The target was the small ubiquitin-related modifier from Brassicaceae.

Target sequence: MVSSSTTISASTASKSRSLTPQRKITLKVKTQQDGREDVYKIGYNAHMKKLMDACCTKRNFEKDTVRFIFGRKELKPRQTPAQLMMEEGDIIDLVTEQGGG

Starting minibinder sequence: NNSLLFRKKIELPHPFIIKDKDGDEVPIHAMAEIIGNRIIYHFYLKDPDTGKKLAFAGEIDDSGPVSLKELEDEAKDIVEYLDKFNEVEPLN

Modelled complex:
């Protein structure tokens, strides 16, 4: 976004703004059927829905035909890496009813 | 001495609930830090289960009080920034 104009103007304004960079984390999605690993960078506080949707779009999977598993539990769309205490390089298992083609 | 400059931190009782580009609600919490006649508003995310601060998302440093509308507008700007930052980036 255009933050440079804000910086220039802020020297004369009654208030200033700053945005602290947010932490990001690298996660791997391993598809059970073919062993493929897809690697994603996601914000530590982003909803897992973003990763799940991106993966389904990339792999051309229907959302209701796949399950994402982390730590023996199915991921829920509103969960975040922070809530799940995920670490860099953690693996999410993707289980699909669609067999190898 | 103490009457010349005091510091007080007050978290606003309710977060600003802002919808991101996907329609998901993002609670943006704010804390007012009062230093003499100056008020600094700090914005941050919290873990909804534990209440712990997860990250500072931004601040407004102003020479005077800022309206709730202006604070809400800043929360919206923060969510817009987070939308871009939180885009999932395939690495392979």
């Amino acid at each position: 976004m255009v933050s440079s104009s804000t910086t220039i103007s802020a020297s004369t304004a009654s208030k200033s703004r700053s945005l602290t960079p947010q932490r990001k984390i690298t996660l791997k999605v391993k598809t059970q059927q073919d062993g493929r690993e897809d690697v994603y960078k996601i914000g530590y506080n982003a909803h897992m829905k973003k990763l799940m949707d991106a993966c389904c779009t990339k792999r051309n999977f229907e959302k209701d035909t796949v399950r994402f598993i982390f730590g023996r539990k199915e991921l829920k769309p509103r969960q975040t890496p922070a809530q799940l205490m995920m670490e860099e390089g953690d693996i999410i298992d993707l289980v699909t009813e669609q067999g190898g083609g | 001495n103490n009457s010349l400059l005091f510091r007080k931190k007050i978290e606003l009782p309710h977060p600003f609930i802002i919808k991101d580009k996907d329609g998901d609600e993002v609670p943006i919490h704010a804390m007012a830090e009062i230093i003499g006649n100056r008020i600094i508003y700090h914005f941050y995310l919290k873990d909804p289960d534990t209440g712990k601060k997860l990250a500072f998302a931004g601040e407004i440093d102003d020479s005077g009080p800022v309206s709730l509308k202006e604070l809400e507008d800043e929360a919206k700007d923060i969510v817009e920034y987070l939308d871009k930052f939180n885009e999932v980036e395939p690495l392979n």

All structures and binding changes described here were computational predictions rather than measurements.

Round 1 tested N92F, at the binder's C-terminus. Predicted recognition of the target was poorer than for the starting design, which remained the reference (the best design so far, and the parent of each new variant). N92 had hydrogen-bonded to the backbone of target E37 and V39 and rested against target D38 and V39. The variant could not be placed reliably, perhaps because a phenyl ring cannot supply those bonds.

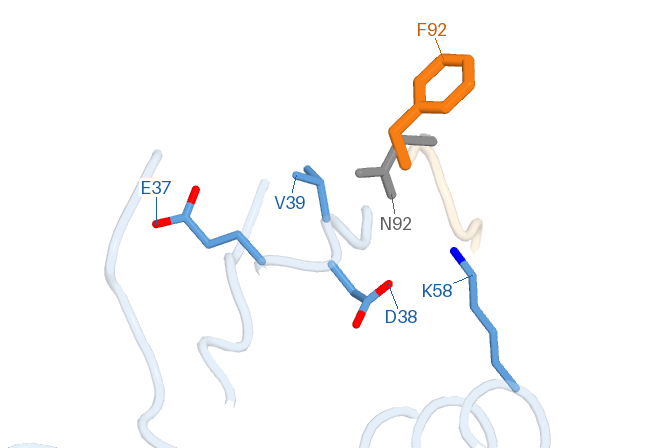
N92F with target E37, D38, V39 and K58, showing the old side chain in gray, the new one in orange and target residues in blue. In every panel, a dashed line is a polar contact in that particular model; the text goes by what most predictions agree on, which may be fewer bonds.

In round 2, with F85K in helix 1, the binder was predicted to bind less tightly. F85 had lain against target Q22, R23 and K24, with a backbone hydrogen bond to the last. The resulting pose was uncertain; a flexible, charged lysine probably replaced the broad aromatic surface poorly.

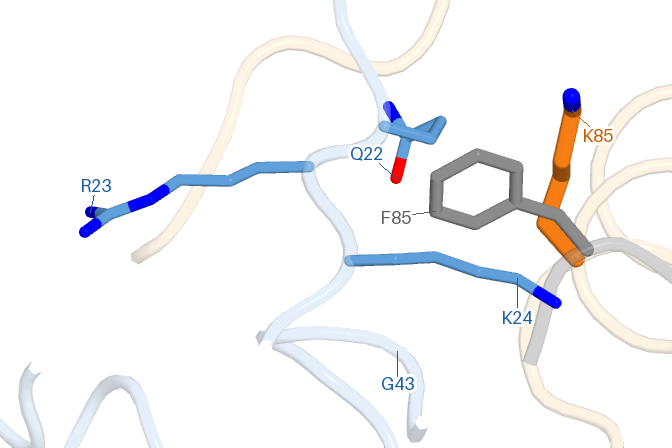
F85K with target Q22, R23, K24 and G43.

Round 3 introduced D77V in helix 1, and predicted binding improved. A salt bridge to target R17 gave way to nonpolar contact with target L19. Binder A57 gained a backbone hydrogen bond with target T20, and binder Y81 reached target T20 and P21, while binder I78 and F85 lost contact with target L19 and R23, respectively. Covering the leucine may have helped seat this target segment. D77V was carried forward in the new reference.

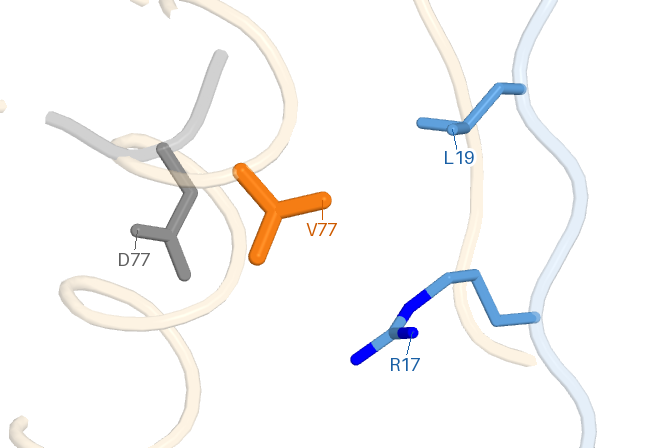
D77V with target R17 and L19.

In round 4, L45S in strand 4 reduced modelled target engagement. L45 had leaned on target N45, and serine may have been too small to do so, although no dependable pose was available for comparison.

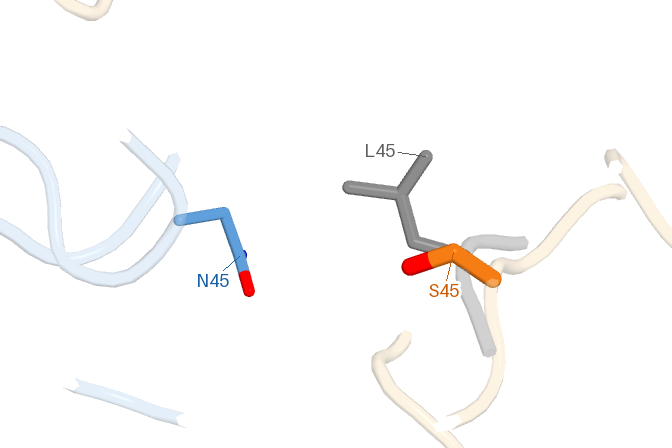
L45S with target N45.

In the round 5 variant, D24E in strand 3, predicted recognition was about equal to that of the reference. D24 had only grazed target H47 and R78, and E24 merely brushed target K49, while binder L54 lost contact with target A82. This peripheral site seemed to accept either acid, and the mutation was not kept.

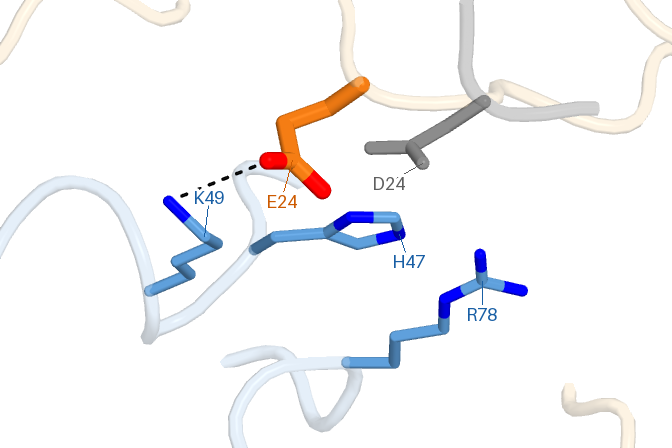
D24E with target H47, K49 and R78.

With Y81V in helix 1, in round 6, the binder was predicted to bind far less tightly. Y81 had spanned target L19, T20 and P21. The variant found no convincing placement, suggesting that a short, branched side chain could not cover the same stretch.

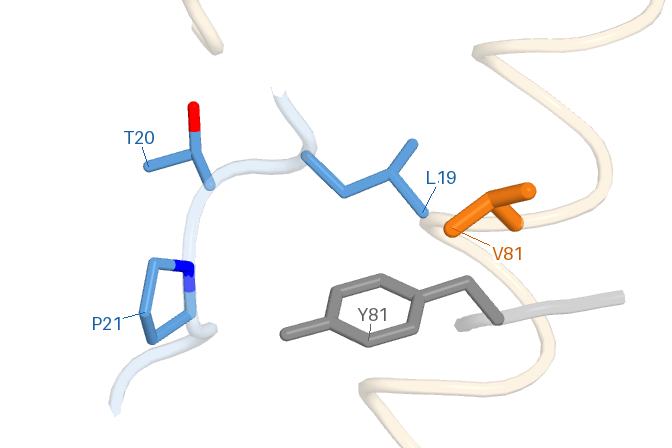
Y81V, overlaid on the earlier design's pose, with target L19, T20 and P21.

For A57H in strand 5, in round 7, computed binding deteriorated. A57 had paired with target T20 backbone to backbone. The new arrangement was unresolved, but the bulkier histidine may have hindered the close approach that strand pairing requires.

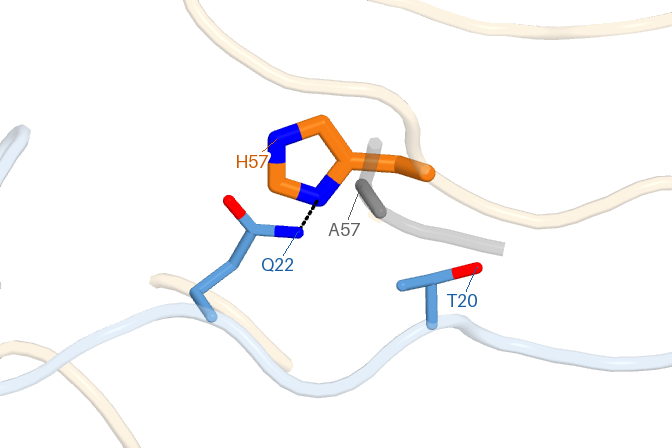
A57H with target T20 and Q22.

In round 8, the effect of E70D in helix 1 was a drop in predicted engagement. E70 had formed a salt bridge with target K15, whereas D70 had no stable partner. Binder Y81 also lost contact with target T20, and binder F85 its backbone bond with target G43. Since the charge was conserved, reach probably mattered.

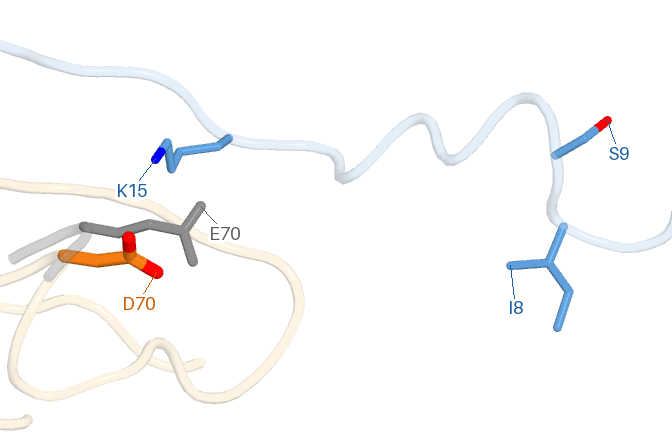
E70D with target I8, S9 and K15.

Round 9 placed D22P in a binder loop, and predicted recognition was far poorer. D22 had formed a salt bridge with target K50, and the variant gave no trustworthy pose. Proline both removes the charge and constrains the backbone, and either could have contributed.

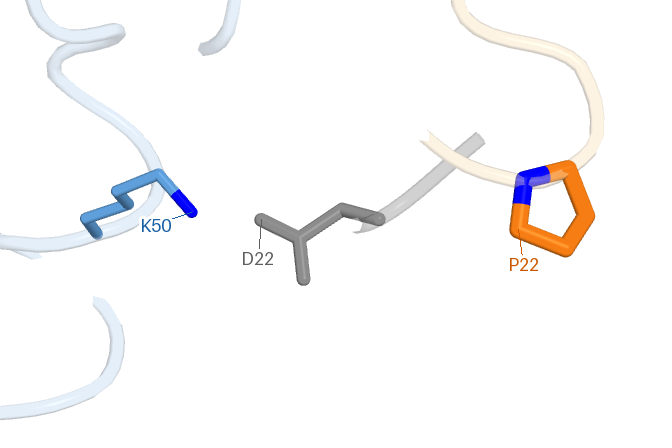
D22P, overlaid on the earlier design's pose, with target K50.

In round 10, with V88M in the C-terminal tail, the binder was expected to bind less tightly. V88 had nestled among target Y40, I42, K50, L51 and A54, between a strand and a helix. The longer methionine may have overfilled this largely nonpolar pocket, though its position remained uncertain.

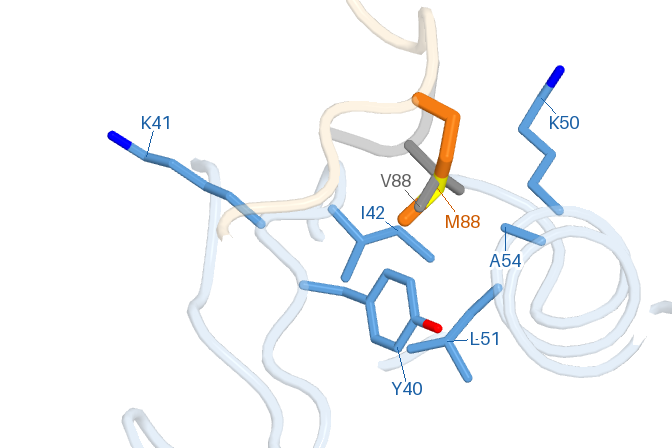
V88M with target Y40, K41, I42, K50, L51 and A54.

For G58T in strand 5, in round 11, predicted binding deteriorated sharply. G58 had made only glancing contact with target S18, L19 and T20, which did not itself explain so large an effect. No reliable complex emerged, possibly because there was no room for a branched side chain.

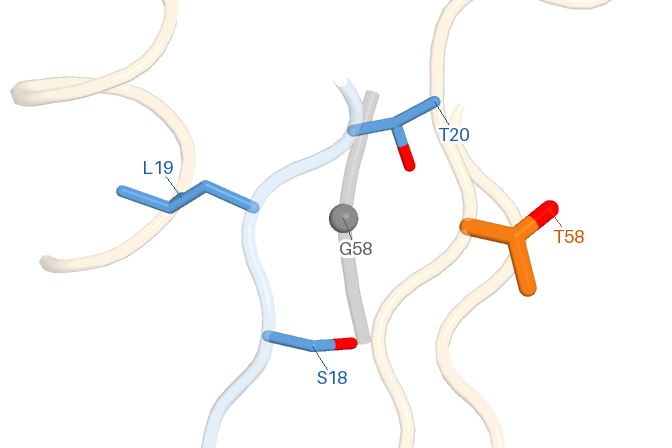
G58T, overlaid on the earlier design's pose, with target S18, L19 and T20.

Round 12 tested the loop mutation D22E, which lowered computed engagement. Glutamate retained the charge that had paired D22 with target K50, yet the binding mode was poorly defined. Charge alone therefore seemed insufficient, and side-chain length probably counted too.

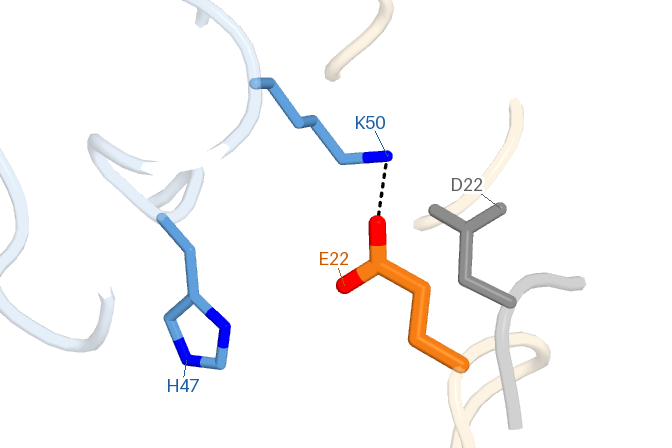
D22E with target H47 and K50.

In the D22Q variant of round 13, modelled recognition was poorer than in the reference. The salt bridge to target K50 became a hydrogen bond, while binder E59 gained contact with target S18 and binder L54 lost it with target A82. Together, the proline, glutamate and glutamine variants suggested a preference for a short, negatively charged side chain.

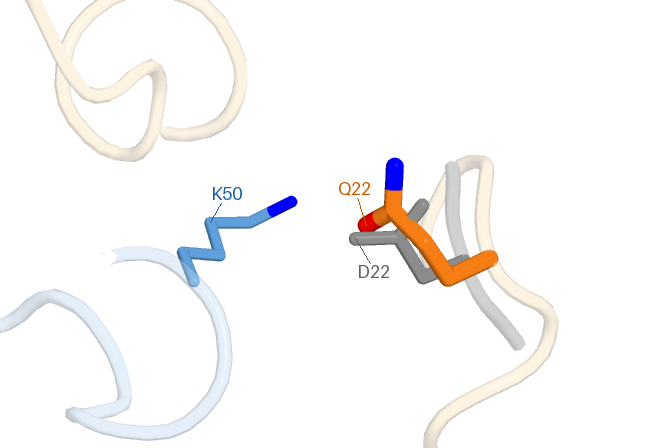
D22Q with target K50.

In round 14, with D62S at the end of strand 5, the binder was predicted to bind far more tightly. D62 had rested against target K15, whereas S62 only skimmed target S14 and K15. The neighbouring binder residue S63, however, gained a hydrogen bond to the backbone of target S14. A smaller, neutral residue may have let the adjoining loop settle against the target. D62S joined D77V in the reference.

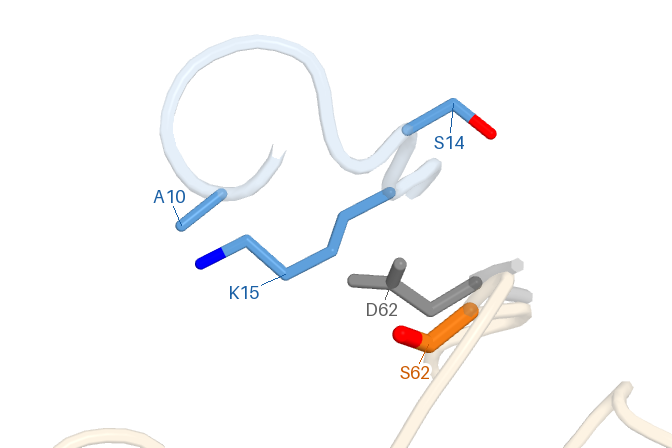
D62S with target A10, S14 and K15.

For F56M in strand 5, in round 15, predicted binding was essentially unchanged. Both residues made a backbone hydrogen bond to target Q22, suggesting that the ring was dispensable. Binder G58 gained a backbone hydrogen bond to target T20, while binder V77 and Y81 lost contact with target R17 and T20, respectively. The mutation was not retained.

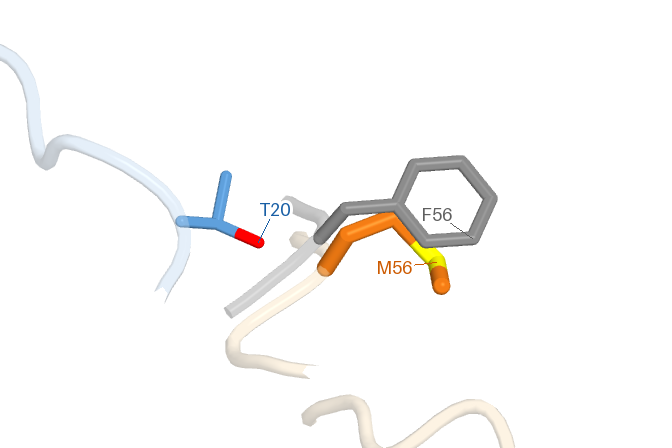
F56M with target T20.

In round 16, L45F in strand 4 greatly reduced predicted engagement. The binder shifted, with F45 meeting target H47 where L45 had met target N45. Binder E59 and I60 gained contacts with target T20 and L19, but binder D22 lost its salt bridge to target K50, binder D47 its contact with target Q83, and binder A57 its pairing with target T20. Taken with L45S, this suggested a site suited to a medium-sized aliphatic residue.

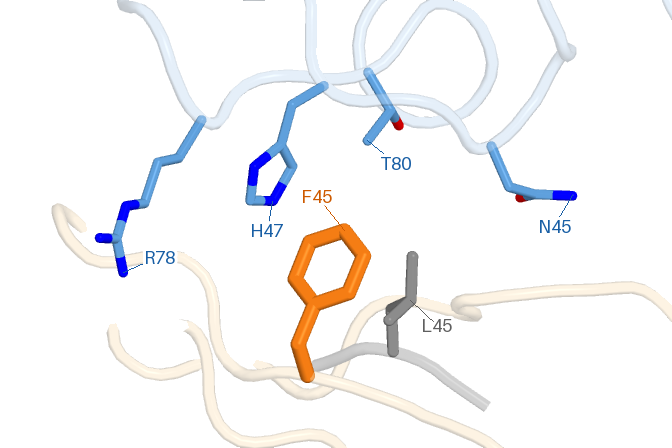
L45F, with the old binder overlaid on the new pose, and target N45, H47, R78 and T80.

In the round 17 variant, N86M just after helix 1, predicted recognition was far poorer. N86 had sat against target A46 and K50, and the variant could not be positioned with confidence. A compact polar residue may have fitted this junction better than a long nonpolar one.

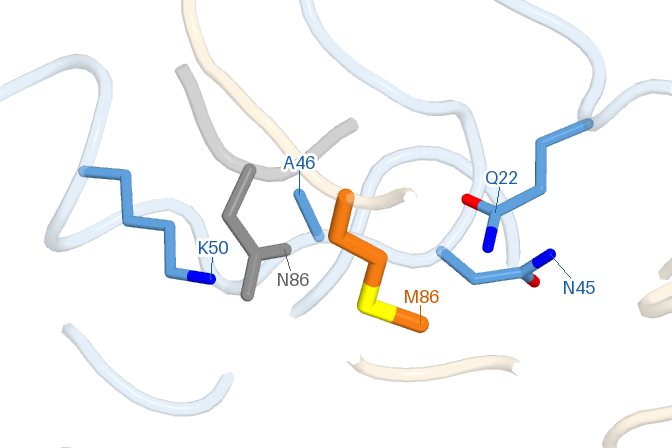
N86M with target Q22, N45, A46 and K50.

In round 18, with F56D in strand 5, the binder was predicted to bind more tightly. The backbone hydrogen bond to target Q22 persisted, binder G58 gained one to target T20, and binder V77 moved its contact from target R17 to L19. Binder Y81 and V88 lost contact with target T20 and I42, respectively. F56M had produced the same G58 bond without benefit, so that bond alone did not explain the gain. Aspartate may have complemented this generally basic part of the target, although no new salt bridge appeared. F56D was kept.

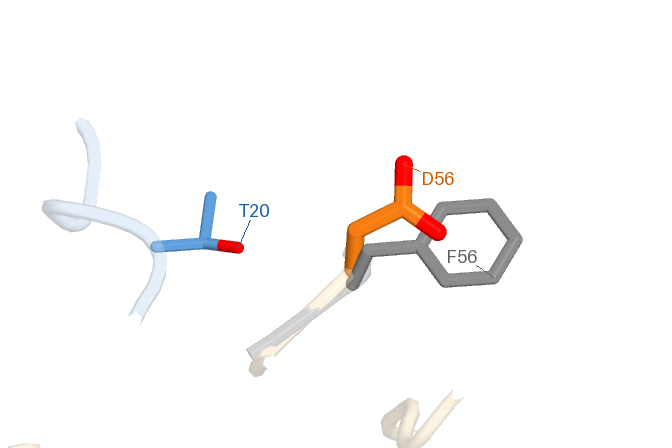
F56D with target T20.

The best design overall combined F56D, D62S and D77V. Its interface was modelled with confidence, and its predicted binding was far better than that of the starting design.

Final sequence: NNSLLFRKKIELPHPFIIKDKDGDEVPIHAMAEIIGNRIIYHFYLKDPDTGKKLADAGEIDSSGPVSLKELEDEAKVIVEYLDKFNEVEPLN

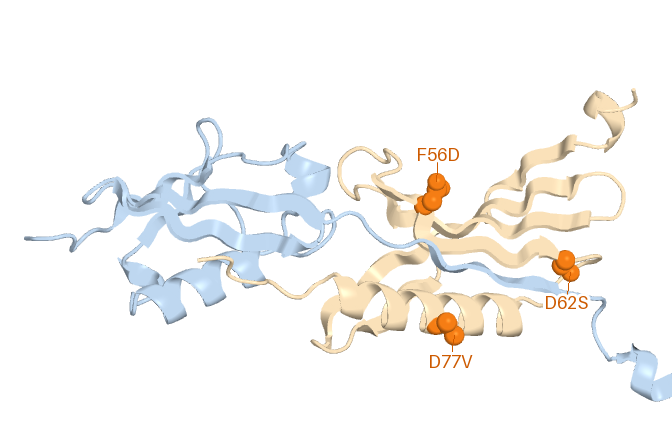
The final complex, with the target in pale blue, the binder in pale orange and side chains differing from the start as orange spheres.

Overall, the predictions favored a binder that paired backbone to backbone with two stretches of the target. Strand 5 and S63 of the binder ran along target S14 to T20, while binder F85, E89 and L91 paired with target G43, K41 and V39. Strand 5 did best with small residues at A57, G58 and S62, and with aspartate at position 56. On binder helix 1, the preferred side chains were nonpolar V77 against target L19 and aromatic Y81 and F85 along target L19 to K24. Elsewhere on the binder, the predictions favored a medium aliphatic L45, a compact V88 beside target Y40 and L51, and asparagine at positions 86 and 92.

Salt bridges appeared to depend on length as well as charge, with the short binder D22 suiting target K50 and the longer binder E70 suiting target K15. The predictions argued against resizing these acids, removing the charge at position 22, or trading the helix aromatics for small or charged residues. They also disfavored shrinking binder position 45 and adding bulk at positions 45, 57, 58, 86, 88 or 92.